# Designing a minibinder around a loop isoleucine on a DUF3221 protein

An isoleucine sits beside a glutamate in a loop of this DUF3221 domain-containing protein from Erysipelothrix, offering a greasy side chain amid acidic neighbors. We follow a 94-residue helical minibinder as it is mutated against this site. All structures and binding effects here are computed, and confirming them would take experiments.

The target: MRFMKKNNRIVVLFLMFTLLIGCQATHQTRTLITDKSSINHPFIVTYVTGKFSEYGYSVNQDEQIKIYKDNEEKWTFIQTAPDNTESIITVMWDGQSEIAETIFVQVANKVVYKR

The starting binder: SGRPLTERFLRMLRRIFARIIERAYRALGVPPAEARRRAQRLAARLARAVVDEANGNPAITRQIVLRLIDELNDAADRDPRAFLREVEREFGPQ

The isoleucine is the target's Ile99, initially enclosed by binder helices 1 and 3. Each mutant is built on the best design so far and compared with it. Mutations always refer to the binder.

## R23Y/N73D

What happens when an arginine turns aromatic and an amide turns acidic? The calculation strongly disfavors this mutant and finds no reliable binding arrangement.

Originally, Arg23 in helix 1 lies against the target's Arg115, while Asn73 in helix 3 hydrogen-bonds to that arginine and to target Glu101. An aspartate could repel Glu101, though the tyrosine may also contribute.

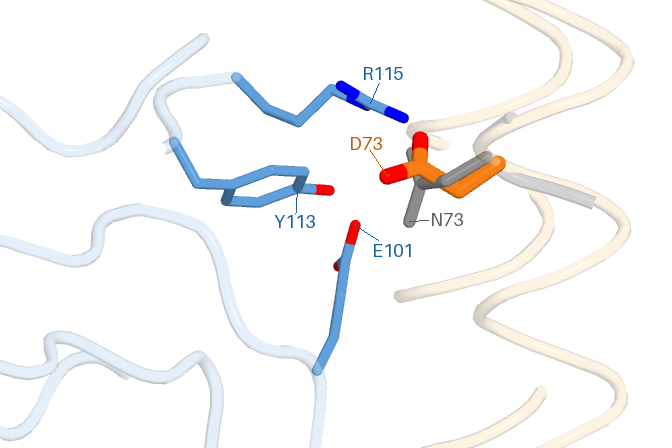
N73D is laid onto the earlier pose near target Glu101, Tyr113 and Arg115, with the old side chain gray, the new one orange and target residues blue. The close-ups each come from a single predicted structure, whose polar contacts are dashed; some don't hold up in repeat predictions, and the text doesn't count them.

## F9D/E34A

How does an aspartate fare in place of a phenylalanine, alongside a new alanine? The mutant is a better predicted binder, and both mutations carry forward.

Phe9 in helix 1 rested on target Glu98 and Ile99. Asp9 still touches Ile99 and adds a hydrogen bond to the Glu98 backbone, suggesting that this spot suits a small acceptor. The binder shifts, loosening helix 3's packing on Ile99, and its Arg8 gains a salt bridge to target Asp94. Position 34 in helix 2 has no lasting target contact either way.

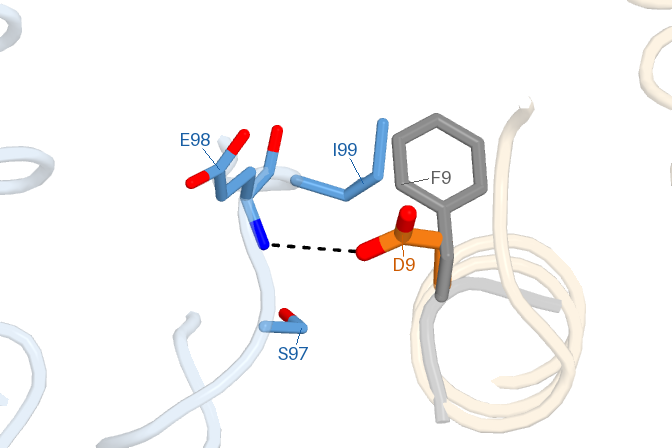
F9D is shown with target Ser97, Glu98 and Ile99, the old binder laid onto the new pose.

## E53H/Q63E

What if one glutamate is removed and another added? This pair comes out ahead in the prediction and is kept.

In helix 2, Glu53 only grazed the target's Arg9, whereas His53 lies against target Asn7 and Ile10, near the start of that chain. The ring may offer a useful packing surface, but its effect cannot be separated from that of Glu63 in helix 3, which, like the glutamine before it, has no stable partner on the target.

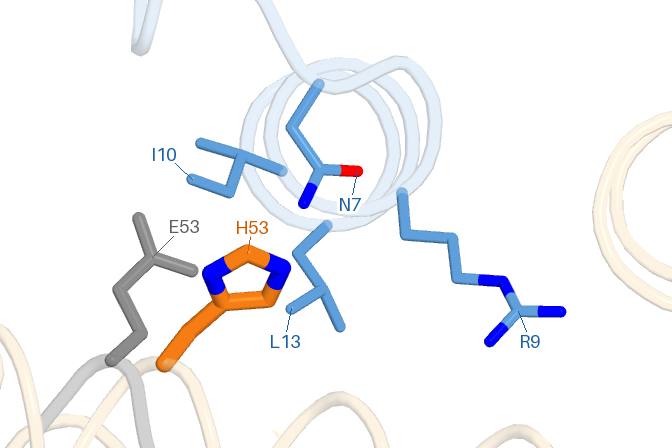
E53H is shown near target Asn7, Arg9, Ile10 and Leu13.

## D9Y/H53E

How do a tyrosine at 9 and a return to glutamate at 53 compare? The mutant is far inferior by the score.

Tyr9 packs against target Glu98 and Ile99 much as phenylalanine did, giving up the aspartate's hydrogen bonds to Ser97 and the Glu98 backbone. Glu53 still touches target Asn7 and Ile10, and helix 3 regains packing on Ile99. The lost hydrogen bonds are therefore a plausible cause.

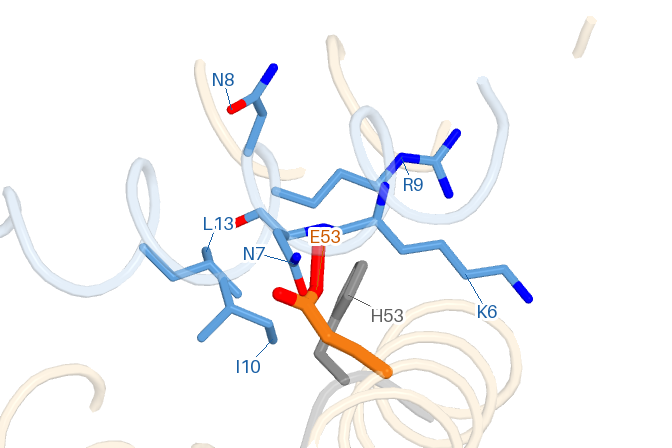
H53E is shown with target Lys6 through Ile10, and Leu13.

## S1P/A75F/V87K

What do a terminal proline, a phenylalanine in helix 3 and a lysine in helix 4 do together? They are predicted to be beneficial, and all three join the best design so far.

None of the new side chains holds a contact with the target. Val87's packing on target Met16 disappears, and as the binder shifts, its Arg15 loses a salt bridge to target Glu73. The contacts do not explain this gain.

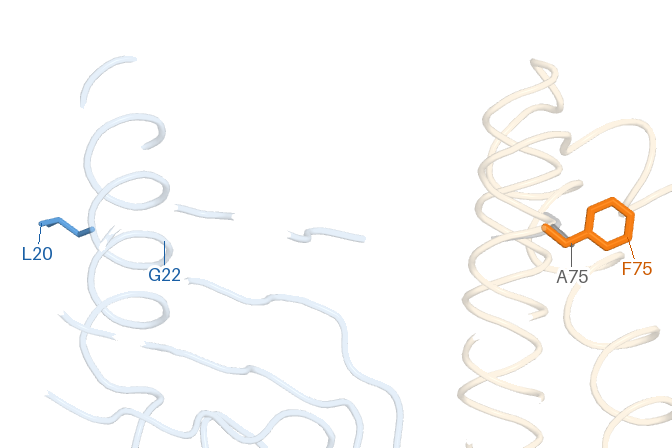
A75F is shown near target Leu20 and Gly22.

## D9N/R19Y

What follows when two charged residues in helix 1 become neutral? The mutant falls far behind in the prediction.

Asn9 stays on target Ile99 but loses the hydrogen bond to Ser97. Arg19 lay across target Met92 and Ile103 while forming a salt bridge with Glu101 and a hydrogen bond to the Arg115 backbone. Tyr19 reproduces the packing but neither polar interaction. Binder Asp70 also ends up near the like-charged Glu101, and new hydrogen bonds from binder Asn73 apparently cannot compensate.

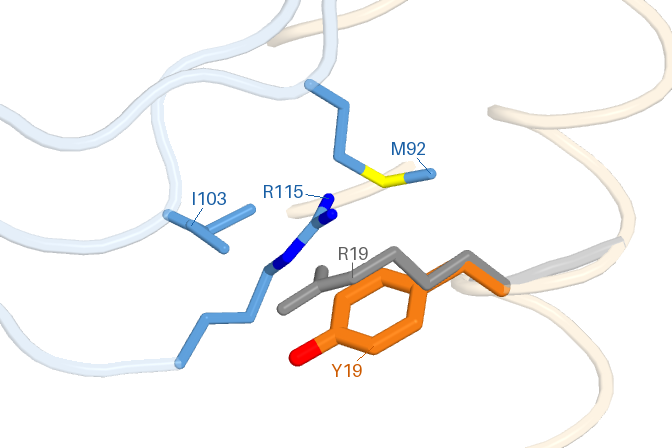
R19Y is shown with target Met92, Ile103 and Arg115, the old binder laid onto the new pose.

## R8N/L13Y/D70N

What about two asparagines and a tyrosine? This is a much poorer predicted binder, with no dependable placement on the target.

In helix 1, Arg8 paired with target Asp94 and Leu13 rested on Ile99. In helix 3, Asp70 paired with target Lys51. Asparagines cannot form those salt bridges, and tyrosine may crowd the isoleucine, but the effects cannot be separated.

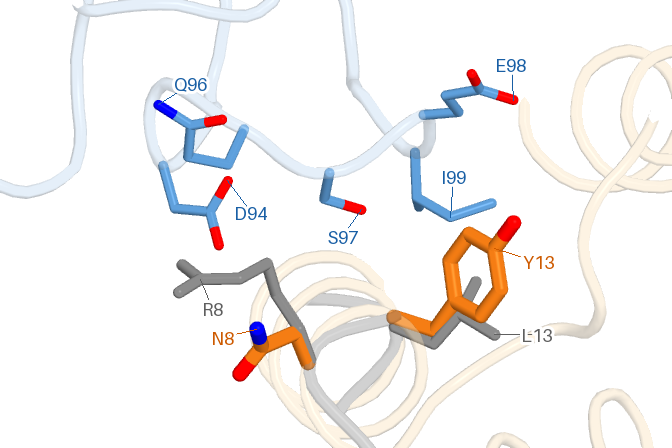
R8N and L13Y are laid onto the earlier pose near target Asp94 and Gln96 through Ile99.

## R19S/K87L

How does the design respond to serine at 19 and leucine at 87? The calculation disfavors the pair.

Ser19 touches target Met92 and hydrogen-bonds to Arg115, but loses Ile103 and the Glu101 salt bridge. Position 87 has no persistent target contact before or after. Since tyrosine also forfeits that bridge, arginine's combination of reach and charge seems valuable at 19.

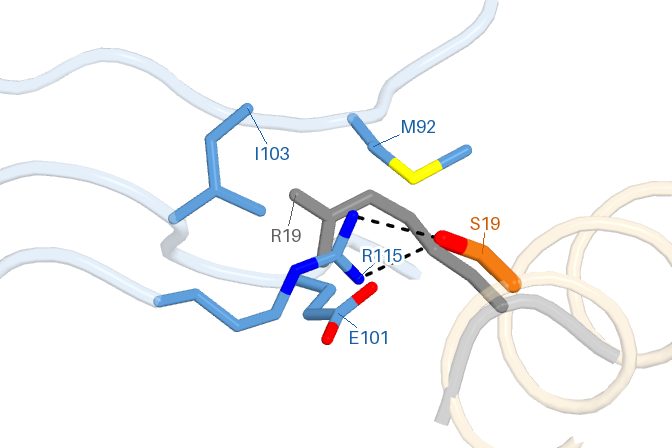
R19S is shown with target Met92, Glu101, Ile103 and Arg115.

## R8K/D9Y/N73K

What do two lysines and a tyrosine bring? The combination is predicted to be deleterious.

Lys8 only brushes the target loop, losing arginine's salt bridge to Asp94. Tyr9 again sacrifices the hydrogen bond to target Ser97, and binder Arg3 lets go of Glu98. Lys73 gains a salt bridge to target Glu101 and hydrogen bonds to Tyr113 and the Thr102 backbone, but brings positive charge close to Arg115. Losses along the loop may outweigh those gains.

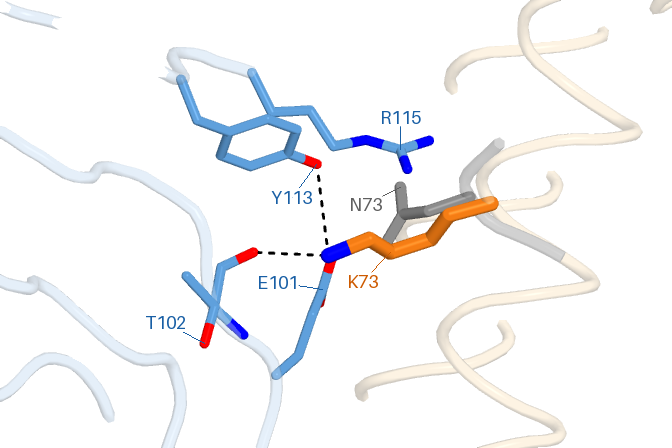
N73K is shown with target Glu101, Thr102, Tyr113 and Arg115.

## R3H/R8Y/D70Q

What is the effect of replacing two arginines and an aspartate? By the score, the mutant is inferior by a wide margin.

The binder's N-terminal Arg3 paired with target Glu98, Arg8 with Asp94, and Asp70 with Lys51. His3 makes no lasting contact, Tyr8 and Gln70 merely skim the surface, and binder Asp9 loses its bond to Ser97. Together, these losses suggest that complementary charges help hold the binder in place.

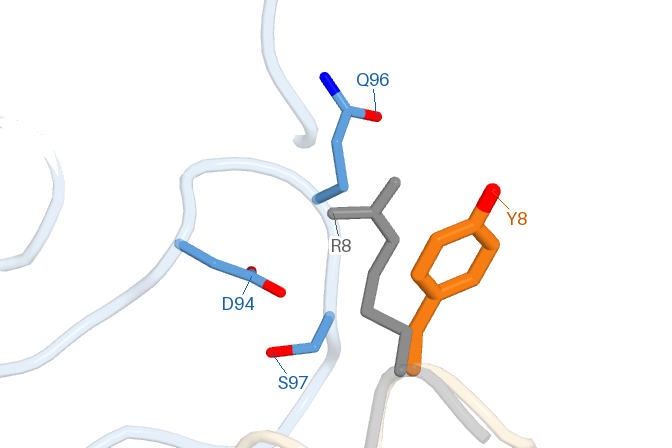
R8Y is shown with target Asp94, Gln96 and Ser97.

## I16M/D70Y/D77N

How does a methionine in helix 1 fare with two aspartates replaced in helix 3? The mutant is heavily disfavored by the calculation, which cannot settle on a bound position.

Ile16 packed against target Ala100 and Glu101, while Asp70 and Asp77 formed salt bridges with target Lys51 and Arg115. Neutralizing both acids probably costs attraction to these basic residues, and the more flexible methionine may fit differently.

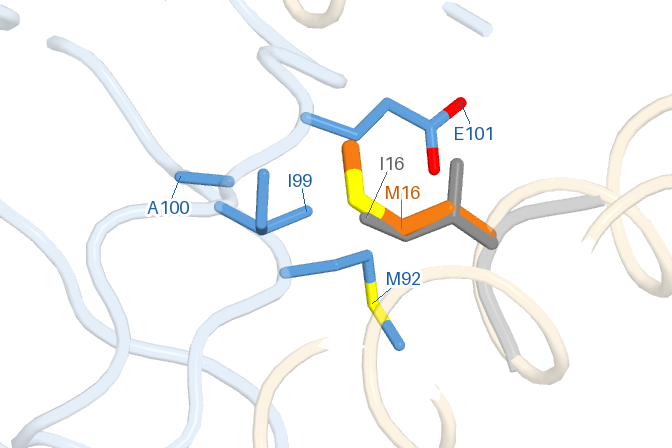
I16M is laid onto the earlier pose near target Met92, Ile99, Ala100 and Glu101.

## D9N/R19Y/N73M

What does D9N/R19Y do with a methionine added at 73? It comes out far behind the best design so far in the prediction, with no trustworthy model of the complex.

Arg19 and Asn73 both made polar contacts with target Glu101. Tyrosine lacks the charge and methionine cannot donate a hydrogen bond, which could leave the glutamate poorly partnered. D9N/R19Y already fares badly alone, so methionine's share is uncertain.

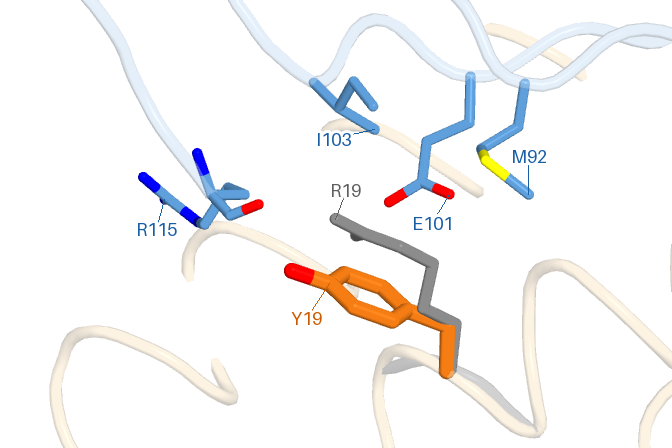
R19Y is laid onto the earlier pose near target Met92, Glu101, Ile103 and Arg115.

## A34E/R37E

What happens with two more glutamates on helix 2? They are predicted to be about neutral and are not adopted.

Neither position engages the target consistently, although the binder shifts and its Asn73 comes to rest on target Arg115. Restoring Glu34 at little apparent cost hints that F9D drove the gain from F9D/E34A.

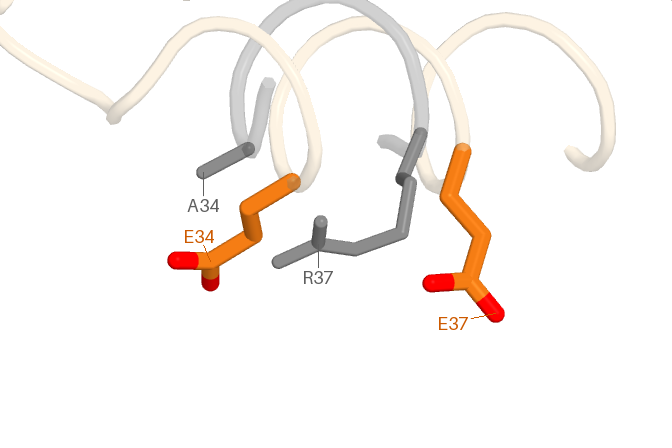
A34E and R37E are shown with no target residue close enough to draw.

## M12W/R23Q/L66K

How do tryptophan, glutamine and lysine perform together? They make a far poorer predicted binder.

Met12 in helix 1 nestled among target Trp93, Asp94, Ser97 and Ile99. Trp12 also reaches Glu73 and Met92 and bonds to the Ile99 backbone, but its bulk may disturb its neighbors: binder Arg8 loses packing on Asp94, and Asp9 its bond to Ser97.

Gln23 pulls back from target Arg115. In helix 3, Leu66 covered target Phe43, Tyr47 and Ile99, whereas Lys66 keeps only Tyr47 and pairs with Glu54, probably a poor exchange for hydrophobic packing.

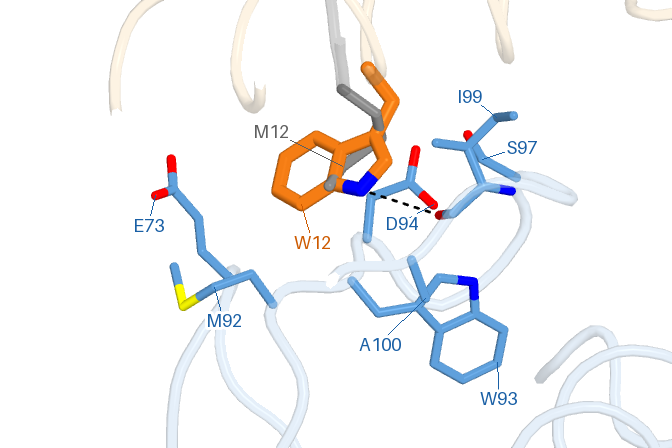
M12W is shown with target Glu73, Met92, Trp93, Asp94, Ser97, Ile99 and Ala100.

## R3Y/R15K

What if two arginines become tyrosine and lysine? The prediction is essentially unchanged, and the best design so far stays.

Tyr3 gives up the salt bridge to target Glu98. In helix 1, Lys15 forms one with target Glu73, which Arg15 had only grazed. The changes may cancel, or both peripheral bridges may matter little.

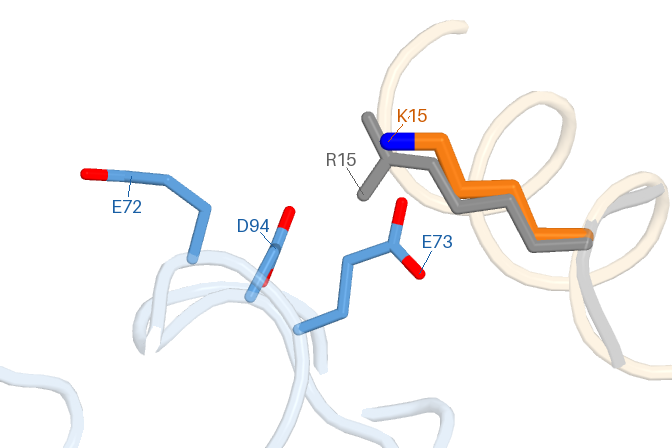
R15K is shown with target Glu72, Glu73 and Asp94.

## M12K/R62Q/D77Q

What comes of a lysine in helix 1 and two glutamines in helix 3? The predicted effect is strongly deleterious.

Lys12 keeps target Trp93 and Ile99 but loses Asp94 and Ser97, and placing charge against hydrophobic residues is probably costly. As with tryptophan, binder Arg8 and Asp9 lose loop contacts. Gln62 trades a salt bridge with target Glu98 for a backbone hydrogen bond, while Gln77 lets go of target Arg115.

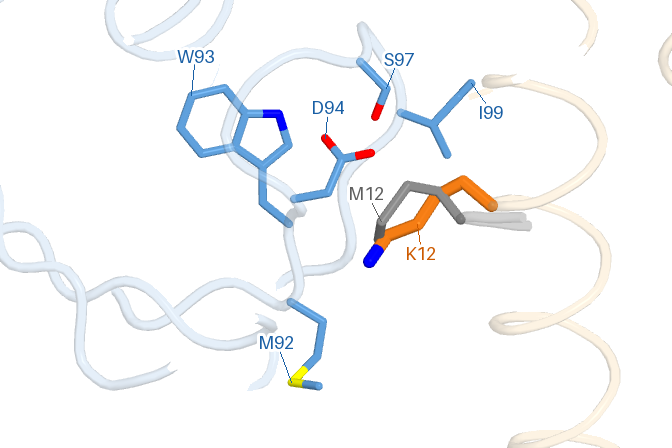
M12K is shown with target Met92, Trp93, Asp94, Ser97 and Ile99.

## The best design overall

The best design carries S1P/F9D/E34A/E53H/Q63E/A75F/V87K. It is a far better predicted binder than the start, with a confidently modelled interface. Of its new residues, only Asp9 contacts the target consistently in the final model.

Its sequence: PGRPLTERDLRMLRRIFARIIERAYRALGVPPAAARRRAQRLAARLARAVVDHANGNPAITREIVLRLIDELNDFADRDPRAFLREKEREFGPQ

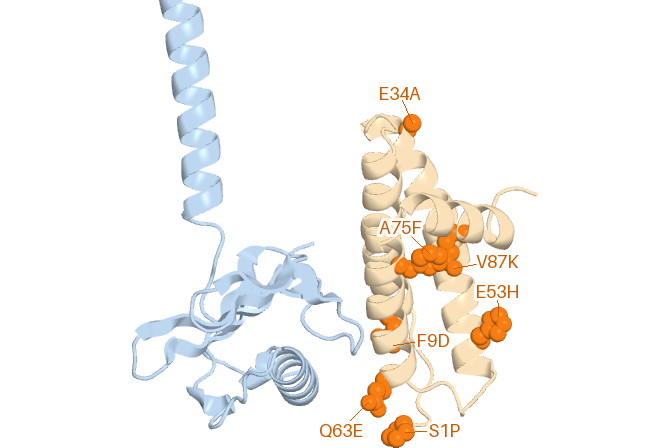
The whole final complex has the target in pale blue, the binder in pale orange and side chains that differ from the start as orange spheres.

## What this target wants

The predictions favor a hydrophobic center framed by matched charges, though mutations were always tested in groups, so individual roles are inferred. Binder Met12, Leu13, Val65 and Leu66 surround target Ile99, with Ile16 on neighboring Ala100. At position 9, the favored residue is an aspartate that hydrogen-bonds to the loop.

Around this center, the models favor binder arginines at 8, 19 and 62, facing target Asp94, Glu101 and Glu98, and a hydrogen-bond donor such as Asn73 beside Glu101. Binder Asp70 meets target Lys51, while Asp74 and Asp77 meet Arg115. Positions 3, 15, 34 and 37 appear more forgiving.

The calculations argue against aromatics or asparagine at 9, tryptophan or lysine at 12, lysine at 66, and giving up the main salt bridges, even in exchange for new contacts.